# Side-chain replacements in a nanobody against a glutaredoxin-like protein

Target, a glutaredoxin-like protein from Actinomycetota (possibly a single domain): MAANEIEFYWRPGCPFCAMLRDDVERSGLPFTDVNIWEEPEAAARVRSVADGNETVPTVFVGEHALVNPSIGELTALVRAEAPELLPGN

Starting nanobody (VHH), numbered sequentially along the chain: QVQLVEYGGGSVQAGGYLRLSCVASGSTSLILATGWYRQAPGKERELVASIFSTGRIIYADSVKGRFTISRDNAKNTVYLQMNSLKPEDTAVYYCAAWDASNISFAYWGQGTQVTVSS

Backbone model:
Amino acid sequence: MAANEIEFYWRPGCPFCAMLRDDVERSGLPFTDVNIWEEPEAAARVRSVADGNETVPTVFVGEHALVNPSIGELTALVRAEAPELLPGN
Amino acid sequence: QVQLVEYGGGSVQAGGYLRLSCVASGSTSLILATGWYRQAPGKERELVASIFSTGRIIYADSVKGRFTISRDNAKNTVYLQMNSLKPEDTAVYYCAAWDASNISFAYWGQGTQVTVSS
Repeated sequence: MAANEIEFYWRPGCPFCAMLRDDVERSGLPFTDVNIWEEPEAAARVRSVADGNETVPTVFVGEHALVNPSIGELTALVRAEAPELLPGN
Repeated sequence: QVQLVEYGGGSVQAGGYLRLSCVASGSTSLILATGWYRQAPGKERELVASIFSTGRIIYADSVKGRFTISRDNAKNTVYLQMNSLKPEDTAVYYCAAWDASNISFAYWGQGTQVTVSS
């Protein structure tokens, strides 16, 4: 099994990406950026979970995918599947 | 279906101001976000500012403190107040909108030219 991590798939000029990135940054969740316009394999990965579309933002938590989630939806998935990534309490 | 028309472009001297308007018509009640973009010759189109149906606002770093996006829902109009204009703000400015049915697809206006002379 791959280690759990949060991967934020985005593209330049996407307003929903800008909004969610701001929320993720303020939440303290760790994440890695993946620009789908610079990495063709990344665009393909998004298409595999977004009905063939390159819909962004798309967030992966390990093998789980969320297409255009709220920060609340993302946090709930992290709590359920990768709680070790939650900021310390 | 949403149609967008930009108004307010023109030529000004550096340090001047302009106010752009983006008037939406059609099925406007489903719009989740409206944004202003700009494209200078030889450059890619870039996001300048967005306002979301929730009232959330995002600005590009290059315009923070100089540009203000706002909305008048009664007029289906989104504004971009551009102050302290610089020659590097010269571009065609486009309005874009996203509706709830498909956030991968934006409706675009035809653009309005902004030219800032030194």

The site centers on a target helix bearing nonpolar Pro15, Phe16, Ala18 and Met19, then charged Asp22, Asp23 and Arg26. Neighboring loops supply Gly13, Thr55 and Asn68. The nanobody meets this surface with all three CDRs and with framework Tyr37, which hydrogen-bonds to the backbone of target Gly13. All structures and binding changes described here are computed, not measured.

## Ser104 to Asp

Ser104, in the binder's CDR3, only grazes target Thr55. With its replacement by Asp, predicted affinity improves. Asp104 rests against Thr55 and hydrogen-bonds to it, probably because the carboxylate reaches farther than the serine hydroxyl. This variant becomes the best design so far.

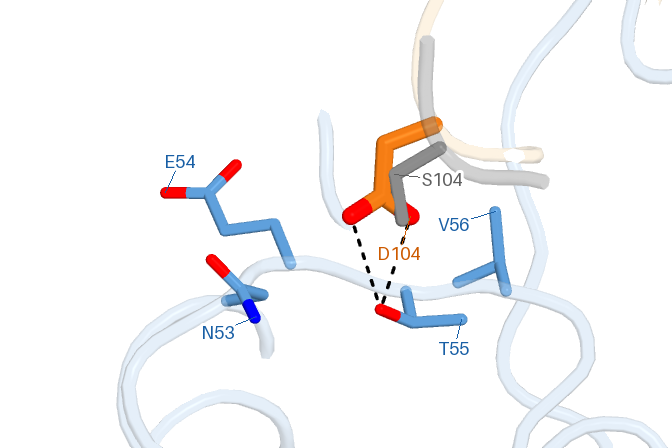
Ser104 to Asp near target Asn53, Glu54, Thr55 and Val56, with the old side chain gray, the new one orange and target residues blue. Each close-up shows one of several predicted models, with close polar atoms joined by dashes; the text goes by what most predictions agree on, which may be fewer bonds.

## Thr34 to Glu, Asn102 to Asp and Asp104 to Asn

Thr34 (CDR1) and Asn102 (CDR3) make no lasting contact with the target, while Asp104 bonds to target Thr55. The computed verdict on binding is unfavorable, and the variant is set aside. Asn104 keeps the bond and neither new acid engages the target, so the contacts do not explain the decline.

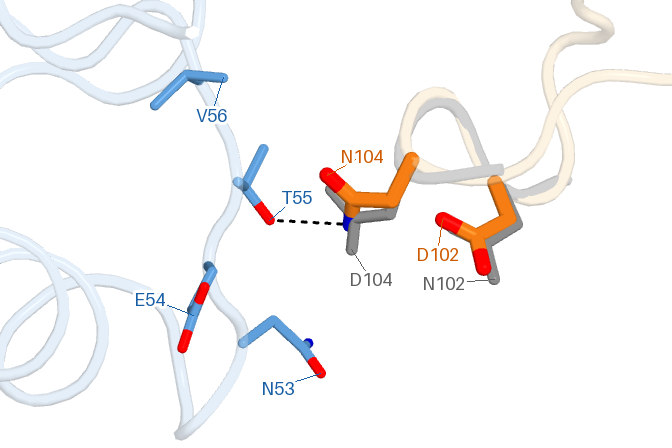
Asp104 to Asn and Asn102 to Asp, with target Asn53 through Val56.

## Ser50 to Tyr and Arg56 to Asn

In CDR2, Ser50 brushes target Pro15. Arg56 lies along target Met19 and forms salt bridges with Asp22 and Asp23, close to the like-charged Arg26. When both replacements enter the binder, predicted affinity falls, and neither is kept. Tyr50 covers target Pro15 and Ala18, but Asn56 retains only Met19. The added nonpolar contact may not make up for the lost salt bridges.

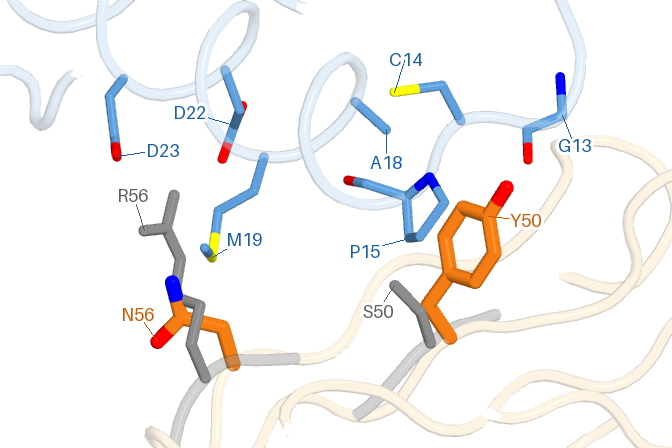
Arg56 to Asn and Ser50 to Tyr, with target Pro15, Ala18, Met19, Asp22 and Asp23.

## Ala33 to Leu and Asp104 to Gly

Ala33 (CDR1) sits against target Phe16, and Asp104 holds target Thr55. Predicted binding is severely impaired, and the pair is discarded. The complex cannot be modelled reliably. Glycine has no side chain to offer Thr55, and leucine may be too long for the space beside Phe16.

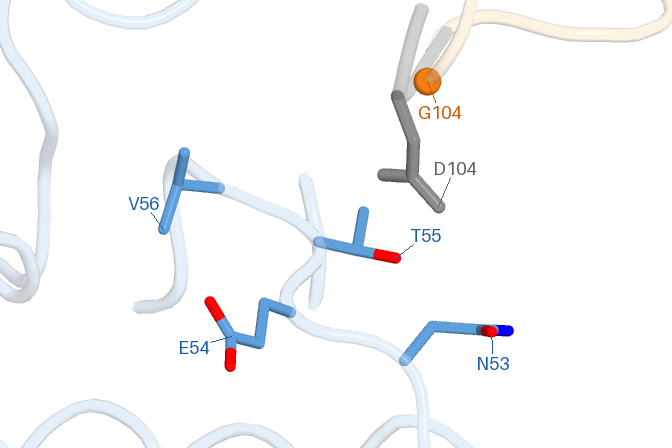
Asp104 to Gly, with target Asn53 through Val56.

## Ile58 to His and Trp98 to Ser

Ile58 (CDR2) currently touches target Met19 and Asp22, while Trp98 (CDR3) covers target Pro15 and Phe16. Under these replacements, the interface is expected to become much weaker, so both are dropped. No dependable binding arrangement emerges. Each exchanges a hydrophobic side chain for a more polar one, plausibly leaving the helix poorly covered.

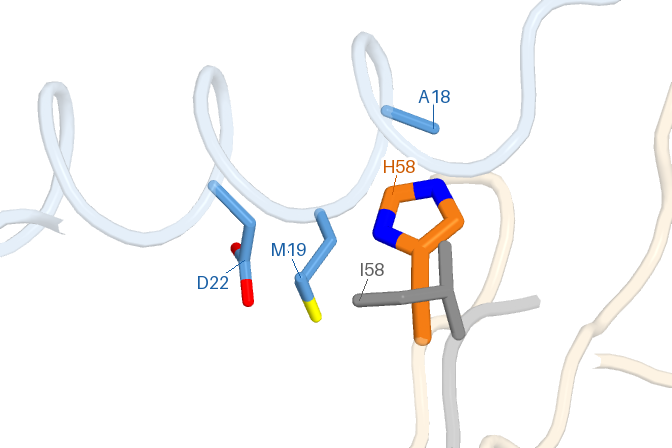
Ile58 to His, with target Ala18, Met19 and Asp22.

## Leu32 to Asp, Ile103 to Arg and Asp104 to Arg

Leu32 (CDR1) and Ile103 (CDR3) both meet target Phe16. Ile103 also reaches target Thr55 and Asn68, and Asp104 bonds to Thr55. Predicted affinity worsens, and the set is not retained. Asp32 and Arg103 touch only Phe16, while Arg104 shifts to target Asn53. Releasing Thr55 and placing charges against an aromatic ring could both contribute.

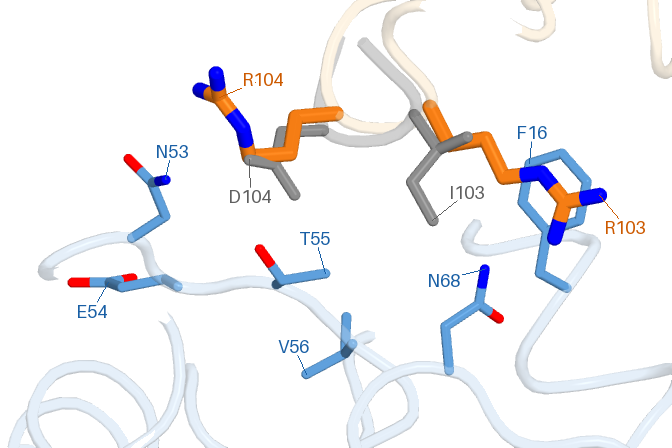
Asp104 to Arg and Ile103 to Arg, with target Phe16, Asn53 through Val56, and Asn68.

## Ile103 to Gln

Ile103 spans target Phe16, Thr55 and Asn68. For glutamine here, the modelled effect on binding is strongly unfavorable, and isoleucine stays. Gln103 still touches Phe16 and gains a hydrogen bond to Asn68, but loses Thr55. Since nothing else is replaced, this suggests that a branched, nonpolar fit matters more here than an added polar bond.

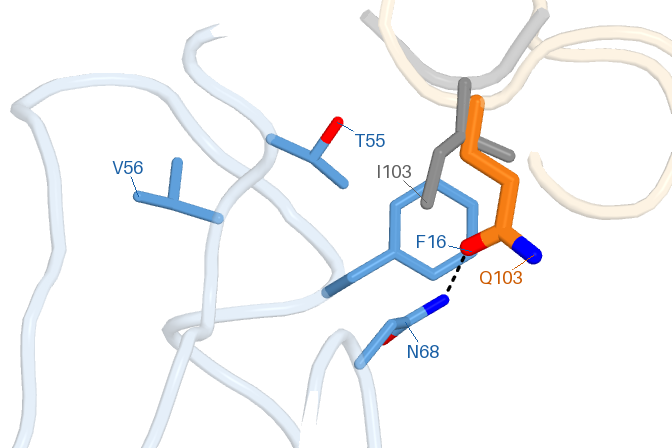
Ile103 to Gln, with target Phe16, Thr55, Val56 and Asn68.

## Ile57 to Thr and Trp98 to Tyr

Ile57 (CDR2) has no persistent target contact, and Trp98 lies over target Pro15 and Phe16. With both replacements in the binder, predicted affinity rises. Tyr98 preserves the ring contacts and adds a hydrogen bond to target Arg11, whereas Thr57 stays uninvolved. Binder framework Leu47 now meets Pro15, and binder Ile58 leaves target Asp22. An aromatic ring with a polar tip is a plausible explanation, although the replacements are not tested separately. Both pass into the best design so far.

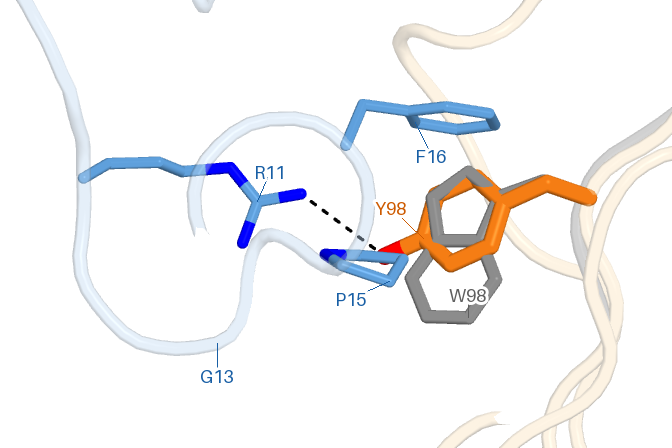
Trp98 to Tyr, with target Arg11, Gly13, Pro15 and Phe16.

## Arg56 to Pro and Asp104 to Asn

Arg56 pairs with target Asp22 and Asp23 across Met19, and Asp104 bonds to target Thr55. Computed binding is greatly impaired, and the variant is abandoned. Asn104 again keeps its bond, but Pro56 touches only Met19, and binder Tyr98 loses its bond to target Arg11. Proline removes the salt bridges and may also distort CDR2.

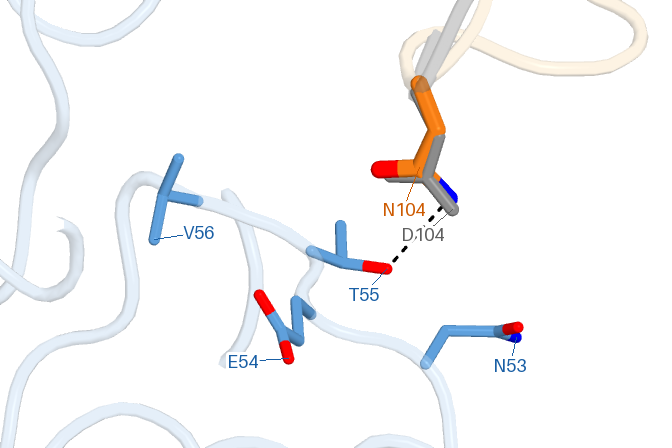
Asp104 to Asn, with target Asn53 through Val56.

## Phe52 to Met, Ile58 to Phe and Tyr98 to Phe

Phe52 (CDR2) contacts target Pro15, Phe16 and Met19, and Ile58 now meets target Pro15 and Ala18. Tyr98 covers Pro15 and Phe16 while bonding to target Arg11. The interface is predicted to weaken, so none of these is adopted. Met52 loses Phe16, Phe58 keeps only Ala18, and Phe98 retains its ring contacts without the Arg11 bond. Binder Leu47 also leaves Pro15. Hydrophobic character alone appears insufficient, with shape and the tyrosine hydroxyl both possible factors.

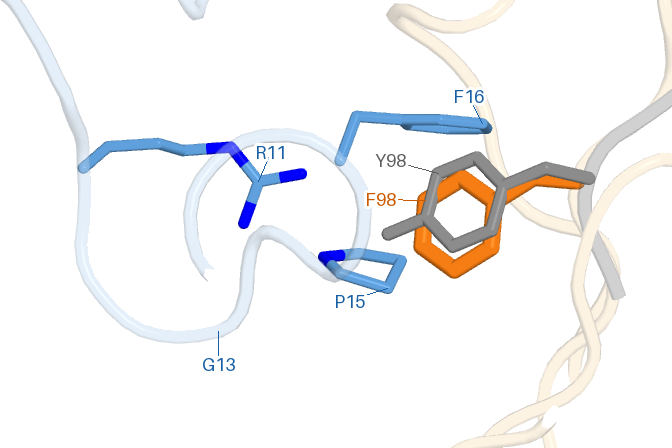
Tyr98 to Phe, with target Arg11, Gly13, Pro15 and Phe16.

## Ser50 to Asn, Phe52 to Met and Ile58 to Val

These CDR2 residues all border target Pro15: Ser50 lightly, Phe52 while also covering target Phe16 and Met19, and Ile58 while touching target Ala18. Predicted affinity drops sharply on their replacement, and the original residues stay. Asn50 meets Pro15, Val58 contacts Ala18 and Met19, and binder Arg56 gains a hydrogen bond to the Met19 backbone. However, Met52 again misses Phe16 and binder Leu47 leaves Pro15, losses that may outweigh the gains.

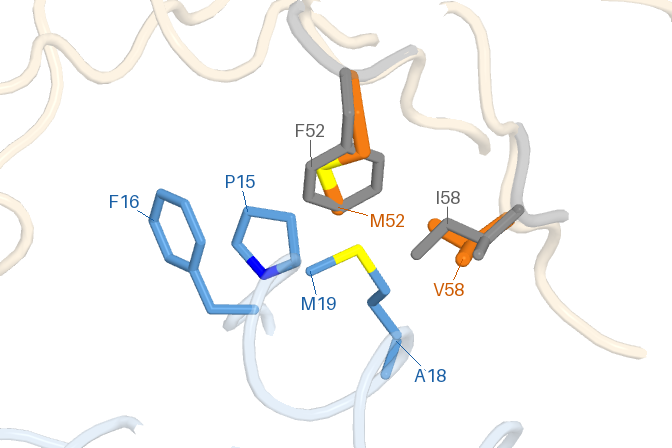
Phe52 to Met and Ile58 to Val, with target Pro15, Phe16, Ala18 and Met19.

## Ala33 to Met, Arg56 to Ala and Tyr98 to Ala

Ala33 touches target Phe16, Arg56 engages target Met19, Asp22 and Asp23, and Tyr98 engages target Arg11, Pro15 and Phe16. The predicted effect on binding is highly unfavorable, and the set is dropped. The binder's placement becomes uncertain. The alanines remove a charge and an aromatic ring at once, and methionine may crowd Phe16.

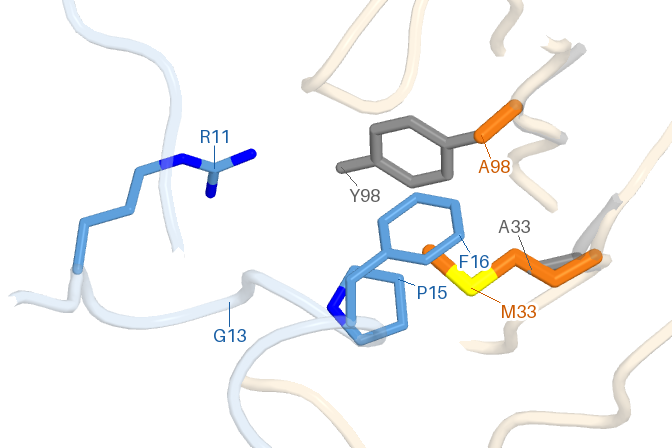
Tyr98 to Ala and Ala33 to Met, laid onto the earlier design's pose, with target Arg11, Gly13, Pro15 and Phe16.

## Phe52 to Leu, Arg56 to Val and Asp104 to Ser

Phe52 covers target Pro15, Phe16 and Met19, Arg56 pairs with target Asp22 and Asp23, and Asp104 bonds to target Thr55. Once all three are replaced, expected affinity falls steeply, and the variant is discarded. No reliable complex is obtained. The return to Ser104 reverses an earlier predicted gain, and losing the ring and the charge probably compounds the cost.

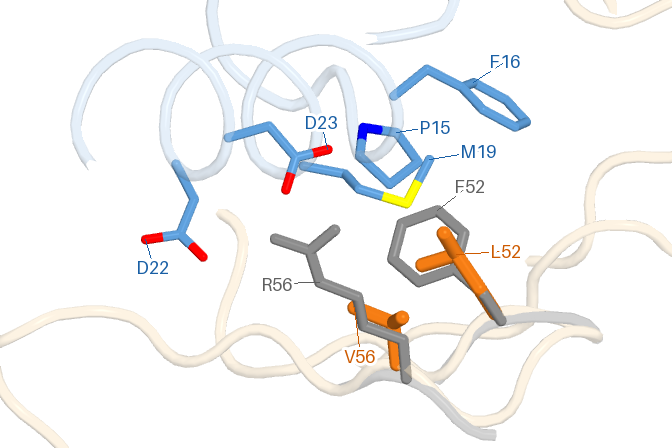
Phe52 to Leu and Arg56 to Val, laid onto the earlier design's pose, with target Pro15, Phe16, Met19, Asp22 and Asp23.

## Leu30 to Ser, Ala33 to Val and Phe105 to Ala

Leu30 (CDR1) and Phe105 (CDR3) have no regular contact with the target, while Ala33 touches target Phe16. Modelled binding is improved, and this becomes the best design so far. Val33 reaches target Pro15 as well as Phe16, while Ser30 and Ala105 remain outside the interface. Binder Leu47 adds target Gly13, and binder Ile58 regains target Asp22. Valine may fill a small gap where the longer leucine and methionine would not fit, though the other replacements could contribute indirectly.

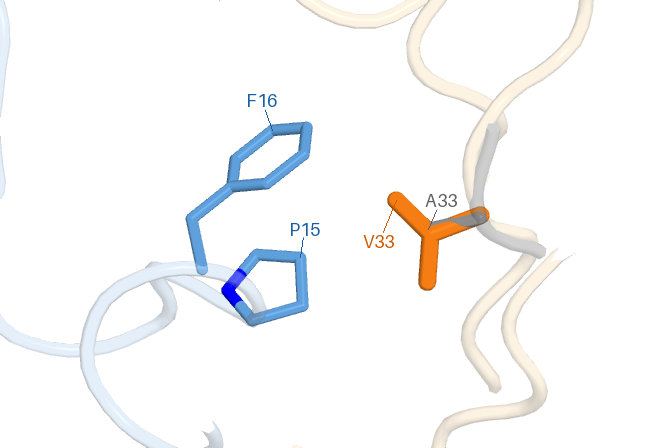
Ala33 to Val, with target Pro15 and Phe16.

## Leu32 to Arg, Arg56 to Met and Ile58 to Val

Leu32 rests on target Phe16, Arg56 forms salt bridges with target Asp22 and Asp23, and Ile58 touches target Ala18, Met19 and Asp22. Under these replacements, the predicted interface becomes far weaker, and none is kept. The binding geometry is unresolved. Methionine approaches arginine's length but cannot pair with acids, and Arg32 would bring a charge to a nonpolar contact.

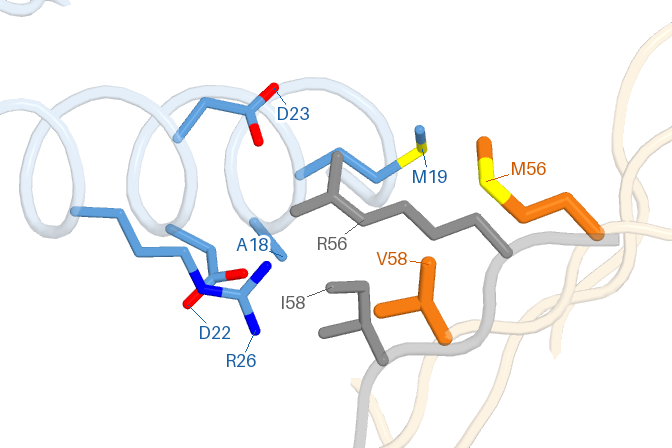
Arg56 to Met and Ile58 to Val, with target Ala18, Met19, Asp22, Asp23 and Arg26.

## Phe52 to Val and Asp104 to Ile

Phe52 spans target Pro15, Phe16 and Met19, and Asp104 bonds to target Thr55. Predicted affinity worsens greatly, so both residues stay. No trustworthy model of the complex results. Valine is probably too small to cover that surface, and the isoleucine side chain cannot hydrogen-bond.

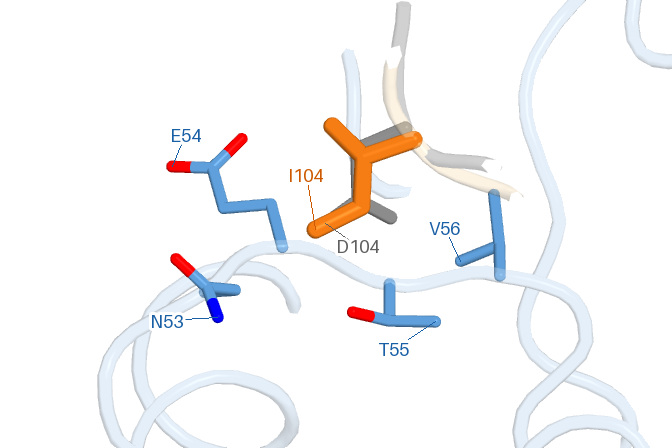
Asp104 to Ile, with target Asn53 through Val56.

## Ser50 to His, Tyr98 to Asn and Ile103 to Arg

Ser50 skims target Pro15, Tyr98 engages target Arg11, Pro15 and Phe16, and Ile103 meets target Phe16, Thr55 and Asn68. The computed binding verdict is strongly unfavorable, and the variant is set aside. His50 contacts Pro15, and Arg103 touches Phe16 while hydrogen-bonding to Asn68 and the backbone of target Val56. But Asn98 keeps only Phe16, binder Leu47 leaves Pro15, and both Arg103 and binder Asp104 lack contact with Thr55. The new polar bonds apparently cannot offset these losses.

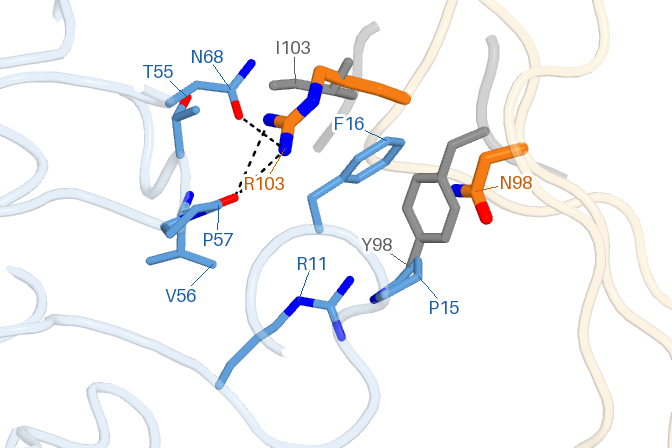
Ile103 to Arg and Tyr98 to Asn, with target Arg11, Pro15, Phe16, Thr55, Val56, Pro57 and Asn68.

## Tyr98 to Arg

Tyr98 covers target Pro15 and Phe16 and bonds to target Arg11. When arginine takes its place, predicted affinity falls sharply, and tyrosine is retained. Arg98 keeps Pro15, loses Phe16 and puts a positive charge near Arg11, while binder Ile58 leaves target Asp22. Charge repulsion and the missing aromatic contact are the likely causes.

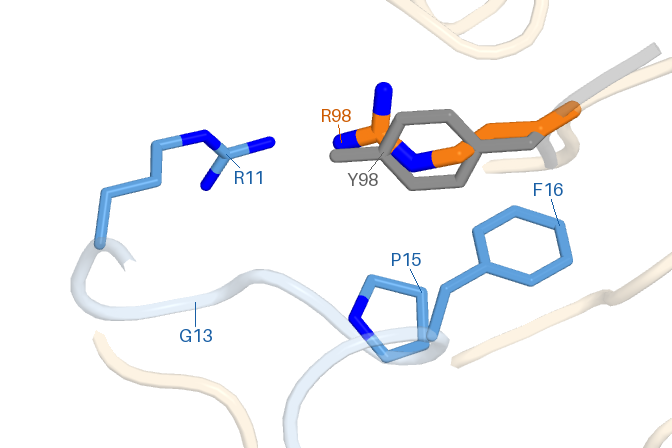
Tyr98 to Arg, with target Arg11, Gly13, Pro15 and Phe16.

## The resulting design and what the target favors

The best design overall: QVQLVEYGGGSVQAGGYLRLSCVASGSTSSILVTGWYRQAPGKERELVASIFSTGRTIYADSVKGRFTISRDNAKNTVYLQMNSLKPEDTAVYYCAAYDASNIDAAYWGQGTQVTVSS

It carries Ser30, Val33, Thr57, Tyr98, Asp104 and Ala105. Its predicted binding is much better than that of the starting nanobody, and its interface is modelled with confidence.

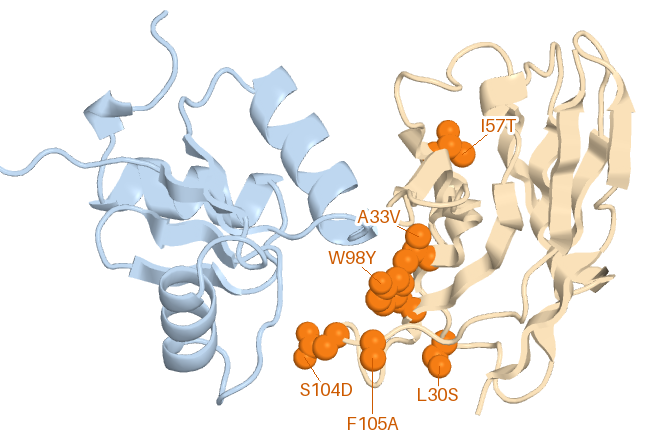
The final complex, with the target pale blue, the binder pale orange and side chains that differ from the start as orange spheres.

The predictions favor a closely fitted nonpolar cover over target Pro15, Phe16, Ala18 and Met19. The binder supplies it through aromatic Phe52 and Tyr98, compact Val33, and aliphatic Leu32, Ile58 and Ile103, with framework Tyr37 and Leu47 beside target Gly13. Around this core, they favor matched polar partners: the Tyr98 hydroxyl for target Arg11, Asp104 for target Thr55, and Arg56 for target Asp22 and Asp23.

Single replacements give the firmest predictions, supporting aspartate over serine at binder position 104 and arguing against glutamine at 103 and arginine at 98. Combined replacements suggest, less directly, avoiding loss of the charge at 56 or the rings at 52 and 98, long side chains at 33, larger ones at 50, and charges at 32 or 103. In these models, an added hydrogen bond is favored only where the surrounding nonpolar fit is preserved.